# Substitutions in a minibinder against ferredoxin–NADP(+) reductase

The target is ferredoxin–NADP(+) reductase from Idiomarina.

Target sequence: MIQWISGKVVENFQWSDSVFSLRVITESFDFKAGQFVRLGLNVGGEQVLRAYSVASAPNESILDFVIAKVEGGLLSPLLAELKPGDEVNITQPAGGFFTLDEVPDGDDLWMLSTGTGIGPFISMLRTEQPWRRFKRIVLVHGVREAQDLTYREFINECQQRYPGQLVYQPIVSRESLPEALSGRIPDLIASSELQDACGINFTERSQVMLCGNPDMIQSSREQLKARGLEKNTRRKPGQVTSENYW

Starting binder sequence: EDYAQQLADAWAKLRDLKYRYERSTGKAAAYYMSRVSETAELIMYLKYLINKPQDEYEDEPYALAETVKNPGQ

All structures and binding effects described here are computed, not measured.

## 1. Ala65Asp

The Ala65Asp variant shows far poorer predicted binding than the starting design, which remains the running best. Binder Ala65, in helix 3, has no steady target contact, yet the variant has no reliable pose. An added charge may be hard to accommodate here.

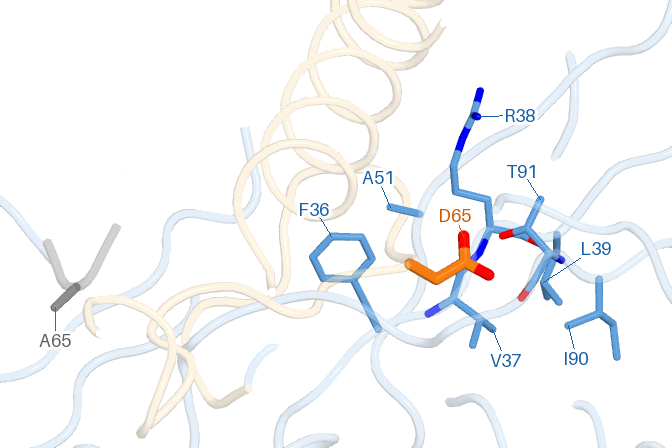
Ala65Asp overlaid on the earlier pose near target Phe36, Arg38 and Ala51, with the old side chain gray, the new one orange and target residues blue. Only one of the repeated predictions is pictured each time, with dashes for its possible hydrogen bonds; a bond that most other predictions lack is treated as absent in the text.

## 2. Leu42Lys + Asn70Phe

With Leu42Lys + Asn70Phe, the complex is expected to form far less readily. Leu42 in binder helix 2 rests against target Arg38, while loop residue Asn70 has no regular partner. Lysine may repel that arginine, though neither substitution is tested alone. No convincing complex emerges, and both are dropped.

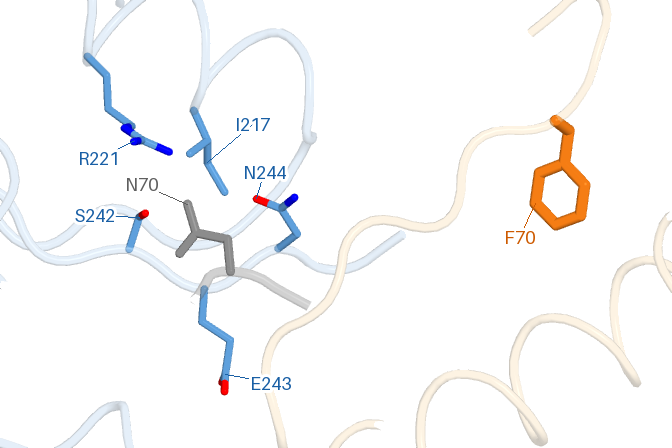
Asn70Phe overlaid on the earlier pose near target Ile217, Arg221 and Glu243.

## 3. Ser37His + Glu66Gly

The Ser37His + Glu66Gly variant is predicted to associate more readily and becomes the running best. In binder helix 2, Ser37 only grazes target Arg50 and Trp246, whereas His37 packs against Trp246. Position 66 in helix 3 has no steady contact before or after. Binder Tyr45 and Leu49 also gain packing with target Arg38 and Pro93, respectively. A ring meeting the tryptophan plausibly helps, but its effect is not isolated.

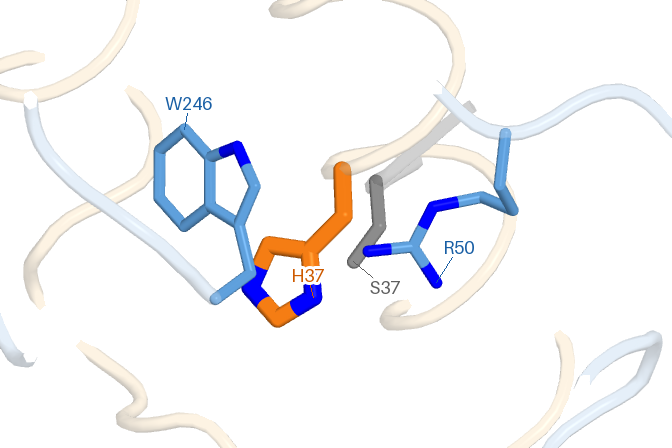
Ser37His beside target Arg50 and Trp246.

## 4. Glu38Asp + Glu41Ser

The Glu38Asp + Glu41Ser variant shows much poorer computed binding and is set aside. From binder helix 2, Glu38 hydrogen-bonds to the backbone of target Leu49. Binder Glu41 forms a salt bridge with target Arg50 and hydrogen-bonds to Trp246 and the Ala51 backbone. The variant cannot be placed reliably, perhaps because both side chains lose reach and position 41 loses its charge.

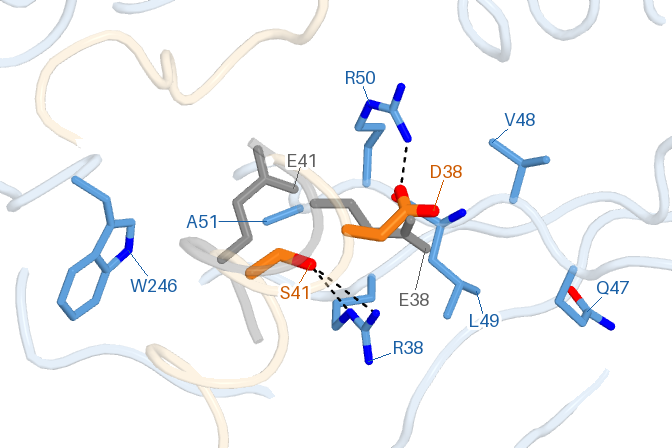
Glu38Asp + Glu41Ser with target Leu49, Arg50, Ala51 and Trp246.

## 5. Tyr3Arg + Tyr48Ile

If the binder takes Tyr3Arg + Tyr48Ile, its complex is predicted to form far less readily. Binder Tyr3, in helix 1, lies against target Ile2 and hydrogen-bonds to its backbone. Binder Tyr48, in helix 2, hydrogen-bonds to target Gln35 and covers Gly95, Gly96 and Phe97. A flat ring probably suits this glycine-rich loop better than branched isoleucine. The variant finds no dependable pose, and both tyrosines stay.

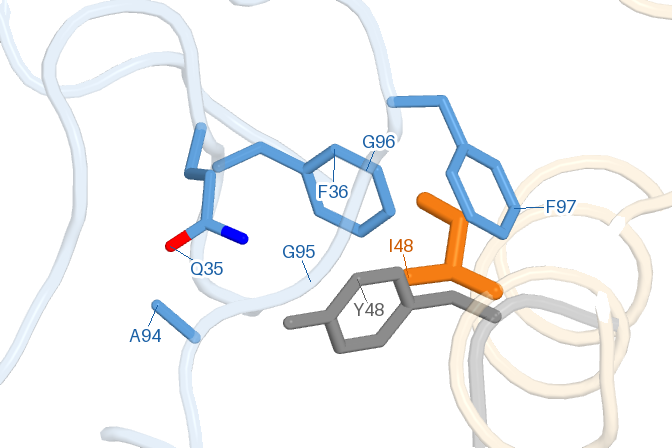
Tyr48Ile overlaid on the earlier pose near target Gln35, Gly95, Gly96 and Phe97.

## 6. Tyr31Asp + Pro71Ile

The Tyr31Asp + Pro71Ile variant is modelled to associate much less readily than the running best and is discarded. Tyr31 in binder helix 2 touches target Leu74 and hydrogen-bonds to Glu46, while binder loop residue Pro71 skims target Val70. Aspartate may sacrifice that packing and repel Glu46, but the variant's placement is too uncertain to tell.

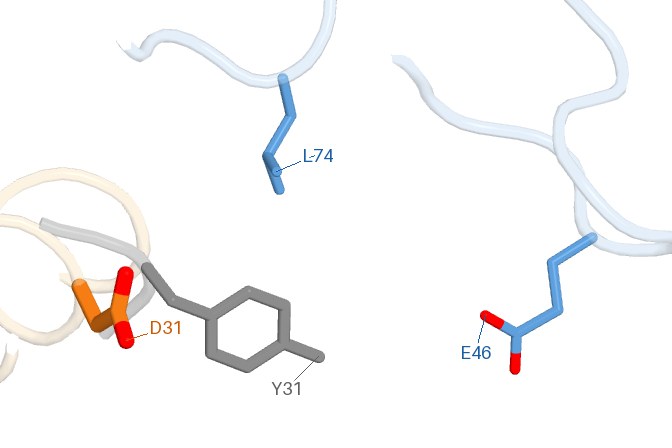
Tyr31Asp with target Glu46 and Leu74.

## 7. Met33Arg + Ser34Asp

The Met33Arg + Ser34Asp variant shows better predicted binding, and both helix 2 substitutions carry forward. Binder Asp34 keeps serine's packing against target Leu74 and adds a hydrogen bond to its backbone, a good role for a carboxylate. Position 33 has no steady contact either way.

Elsewhere, the backbone of binder His37 gains a hydrogen bond to target Trp246, and binder Tyr62 meets target Pro214. Binder Tyr31 and Arg35 lose hydrogen bonds to target Glu46 and Gln47, respectively. Asp34 offers a plausible explanation, but only the pair is tested.

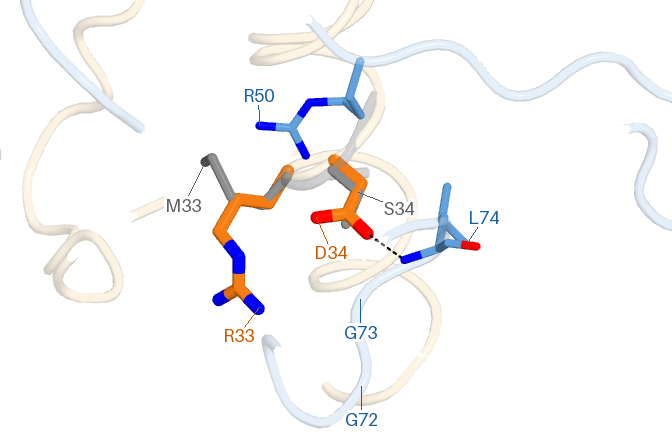
Met33Arg + Ser34Asp near target Arg50, Gly73 and Leu74.

## 8. Lys47Ala

With Lys47Ala, the complex is expected to form far less readily, so lysine stays. Lys47 in binder helix 2 only brushes target Phe97, yet its replacement leaves no trustworthy pose. The contacts do not explain this result.

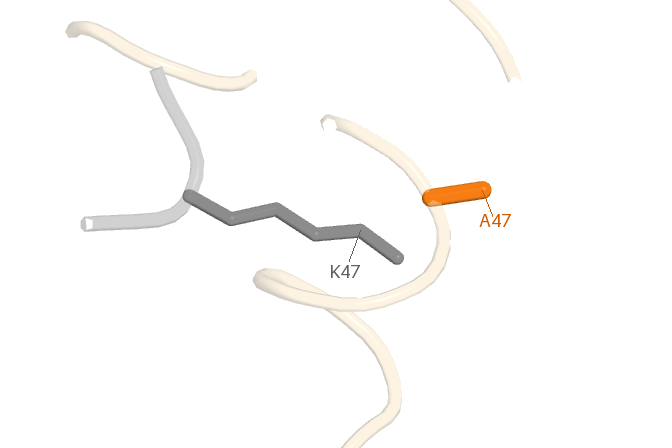
Lys47Ala overlaid on the earlier pose, with no target residue close enough to draw.

## 9. Glu41Asp + Met44Lys

The Glu41Asp + Met44Lys variant is predicted to associate far less readily and is not kept. In binder helix 2, Asp41 retains the salt bridge to target Arg50 and the backbone bond to Ala51. Binder Lys44 meets target Phe36 and pairs with Glu243.

However, both positions lose their packing against target Trp246 and the pose shifts. Binder His37 and Asn51 lose hydrogen bonds, and Leu42 leaves target Arg38. A new salt bridge apparently cannot make up for the disturbed fit.

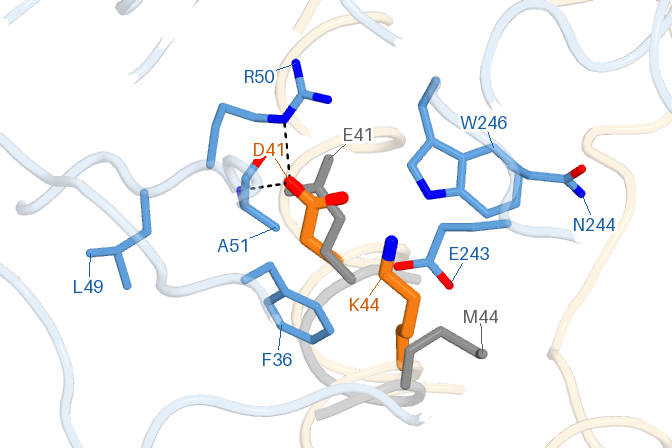
Glu41Asp + Met44Lys among target Phe36, Arg50, Glu243 and Trp246.

## 10. Tyr48Thr + Tyr62His

The Tyr48Thr + Tyr62His variant shows poorer modelled binding, leaving the running best unchanged. Binder Thr48 still touches target Gly95 and Phe97, but hydrogen-bonds to the Gly96 backbone instead of Gln35. In binder helix 3, His62 stays against target Trp246 and trades Pro214 packing for a hydrogen bond to Asn244. Binder Tyr31, Asp34 and Arg35 also lose interactions. The smaller side chains may cover these surfaces less well.

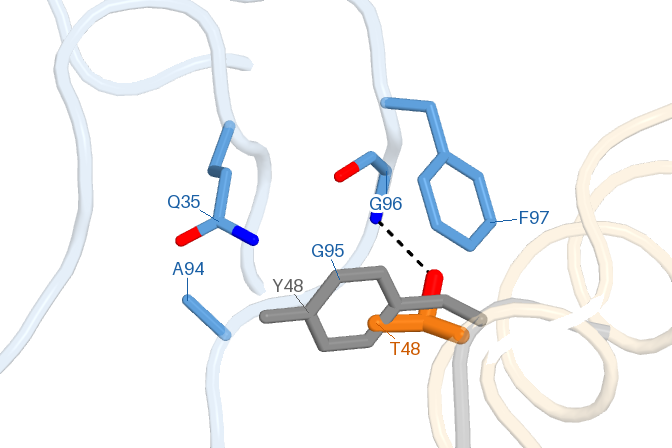
Tyr48Thr beside target Gln35, Gly95, Gly96 and Phe97.

## 11. Tyr45Lys

If the binder takes Tyr45Lys, its complex is predicted to form much less readily. Tyr45 in helix 2 nestles among target Ile2, Phe36, Arg38 and Gly95 and hydrogen-bonds to the Pro93 backbone. Lysine gives no credible pose, probably because it lacks the ring's breadth and brings positive charge near Arg38. Tyrosine is retained.

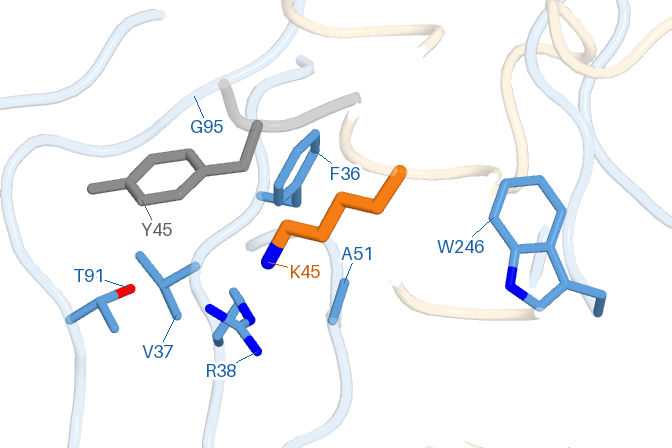
Tyr45Lys overlaid on the earlier pose near target Phe36, Arg38 and Gly95.

## 12. Lys47Phe + Asn51Ile

The Lys47Phe + Asn51Ile variant is expected to associate far less readily and is dropped. Binder loop residue Asn51 hydrogen-bonds to target Arg234, which an isoleucine side chain cannot do. As in step 8, binder Lys47 is replaced and no reliable pose results, hinting that this lysine supports the binder's fold or charge balance.

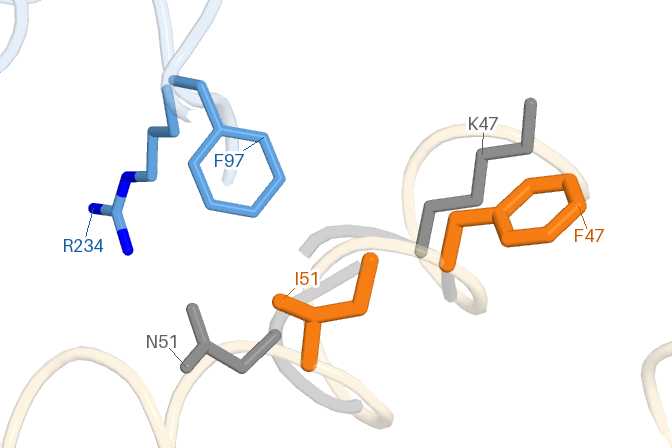
Lys47Phe + Asn51Ile near target Phe97 and Arg234.

## 13. Asn51Ala

The Asn51Ala variant shows essentially unchanged predicted binding and is not adopted. Binder Ala51 gives up the bond to target Arg234 and only grazes Phe97. In a shifted pose, binder Arg33 bonds to the target Glu71 backbone and binder Asp34 pairs with target Arg50, while binder His37 and Tyr62 lose interactions. The Arg234 bond seems dispensable, or its loss is offset.

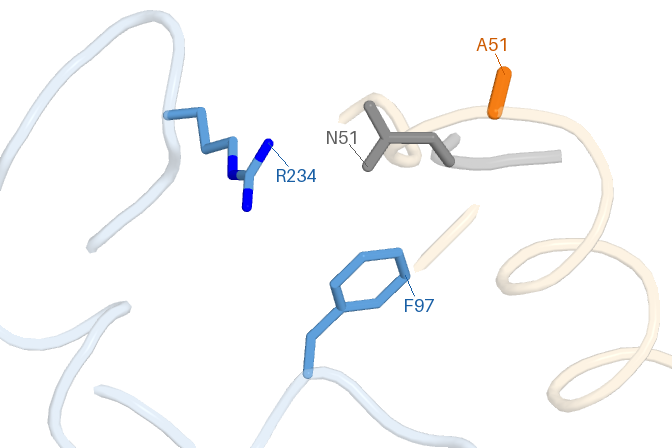
Asn51Ala near target Phe97 and Arg234.

## 14. Arg35Gln + Asn51Ser

With Arg35Gln + Asn51Ser, the modelled complex forms less readily, so neither is kept. Gln35 in binder helix 2 loses arginine's salt bridge to target Glu46, and binder Ser51 loses the bond to target Arg234. Binder Asp34 gains a salt bridge to target Arg50, but some contacts with target Leu74 and Leu49 disappear. Since position 51 tolerates alanine, Arg35Gln is the likelier cause, though serine is not tested alone.

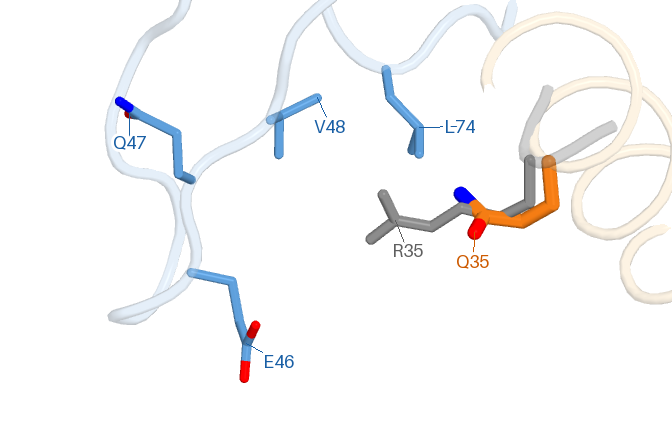
Arg35Gln near target Glu46, Gln47 and Leu74.

## 15. Pro61Leu

The Pro61Leu variant is predicted to associate far more readily and becomes the running best. Pro61 in binder helix 3 has no steady target contact, whereas Leu61 packs against target Trp246. Leucine probably adds hydrophobic cover for the indole ring and may also suit the helix better.

The pose shifts, pairing binder Asp34 and Glu58 with target Arg50 and Lys231, respectively. Binder Arg35 loses its salt bridge, and His37 and Glu38 lose hydrogen bonds, so those interactions appear unnecessary in this arrangement.

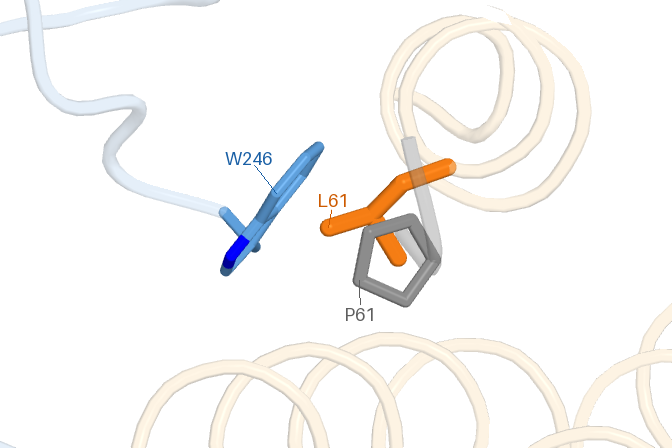
Pro61Leu beside target Trp246.

## 16. Glu38Tyr + Pro71Tyr

The Glu38Tyr + Pro71Tyr variant shows far poorer computed binding and is discarded. Binder Glu38 now lies against target Arg50, while binder Pro71 skims target Val70 and Glu71. The variant has no convincing pose. Tyrosine at 38 may crowd the interface while removing a helpful negative charge, though position 71 could contribute.

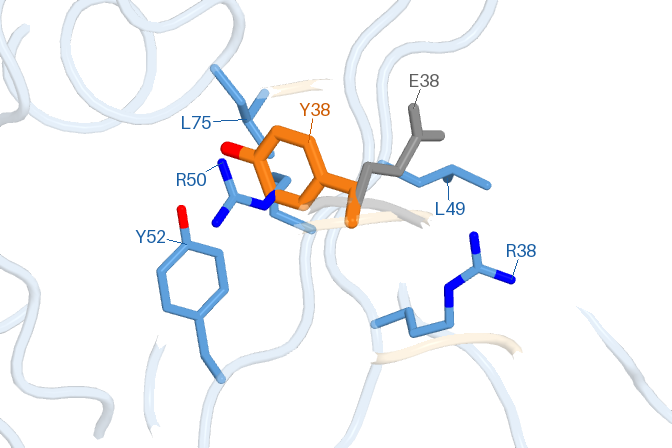
Glu38Tyr overlaid on the earlier pose near target Arg38, Leu49 and Arg50.

## 17. His37Arg + Tyr48Val

If the binder takes His37Arg + Tyr48Val, its complex is expected to form much less readily, so the running best stands. The substitutions remove the rings lying against target Trp246 and the Gly95–Phe97 loop, and the binder cannot be placed with confidence. Every replacement of binder Tyr48 accompanies a predicted loss, although always alongside another substitution.

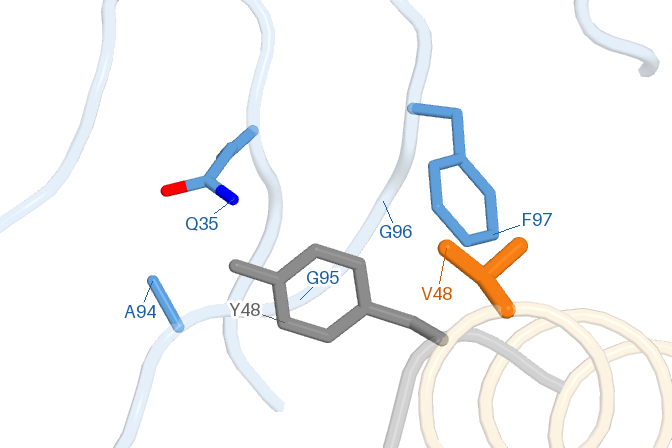
Tyr48Val overlaid on the earlier pose near target Gln35, Gly95, Gly96 and Phe97.

## The overall best design

The step 15 variant ranks highest, with far better predicted binding than the start and a confidently modelled interface. It carries Met33Arg + Ser34Asp + Ser37His + Pro61Leu + Glu66Gly.

Final binder sequence: EDYAQQLADAWAKLRDLKYRYERSTGKAAAYYRDRVHETAELIMYLKYLINKPQDEYEDELYALAGTVKNPGQ

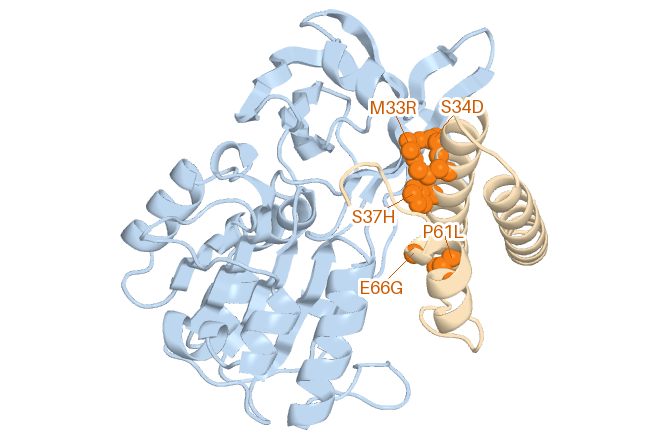
The whole final complex, with the target pale blue, the binder pale orange and side chains that differ from the start as orange spheres.

## What this target wants from a binder

The predictions favor an interface carried by binder helix 2, with helix 3 helping to surround target Trp246. Binder His37, Ala40, Glu41, Met44, Leu61 and Ala65 all pack there, and hydrophobic leucine at 61 has the clearest individual support.

They also favor tyrosines at binder positions 45 and 48, whose rings cover the target surface around Phe36 and Gly95–Phe97 while offering hydrogen bonds. Near target Arg50, acidic binder residues are preferred: aspartate at 34 and the longer glutamate at 38 and 41.

The predictions argue against lysine at binder positions 42 and 45, which face target Arg38, as well as aspartate at 65 and shrinking the central tyrosines or glutamates, though much of this evidence comes from paired substitutions. They also favor keeping binder Lys47, which shows that a residue with little target contact is not necessarily free to change.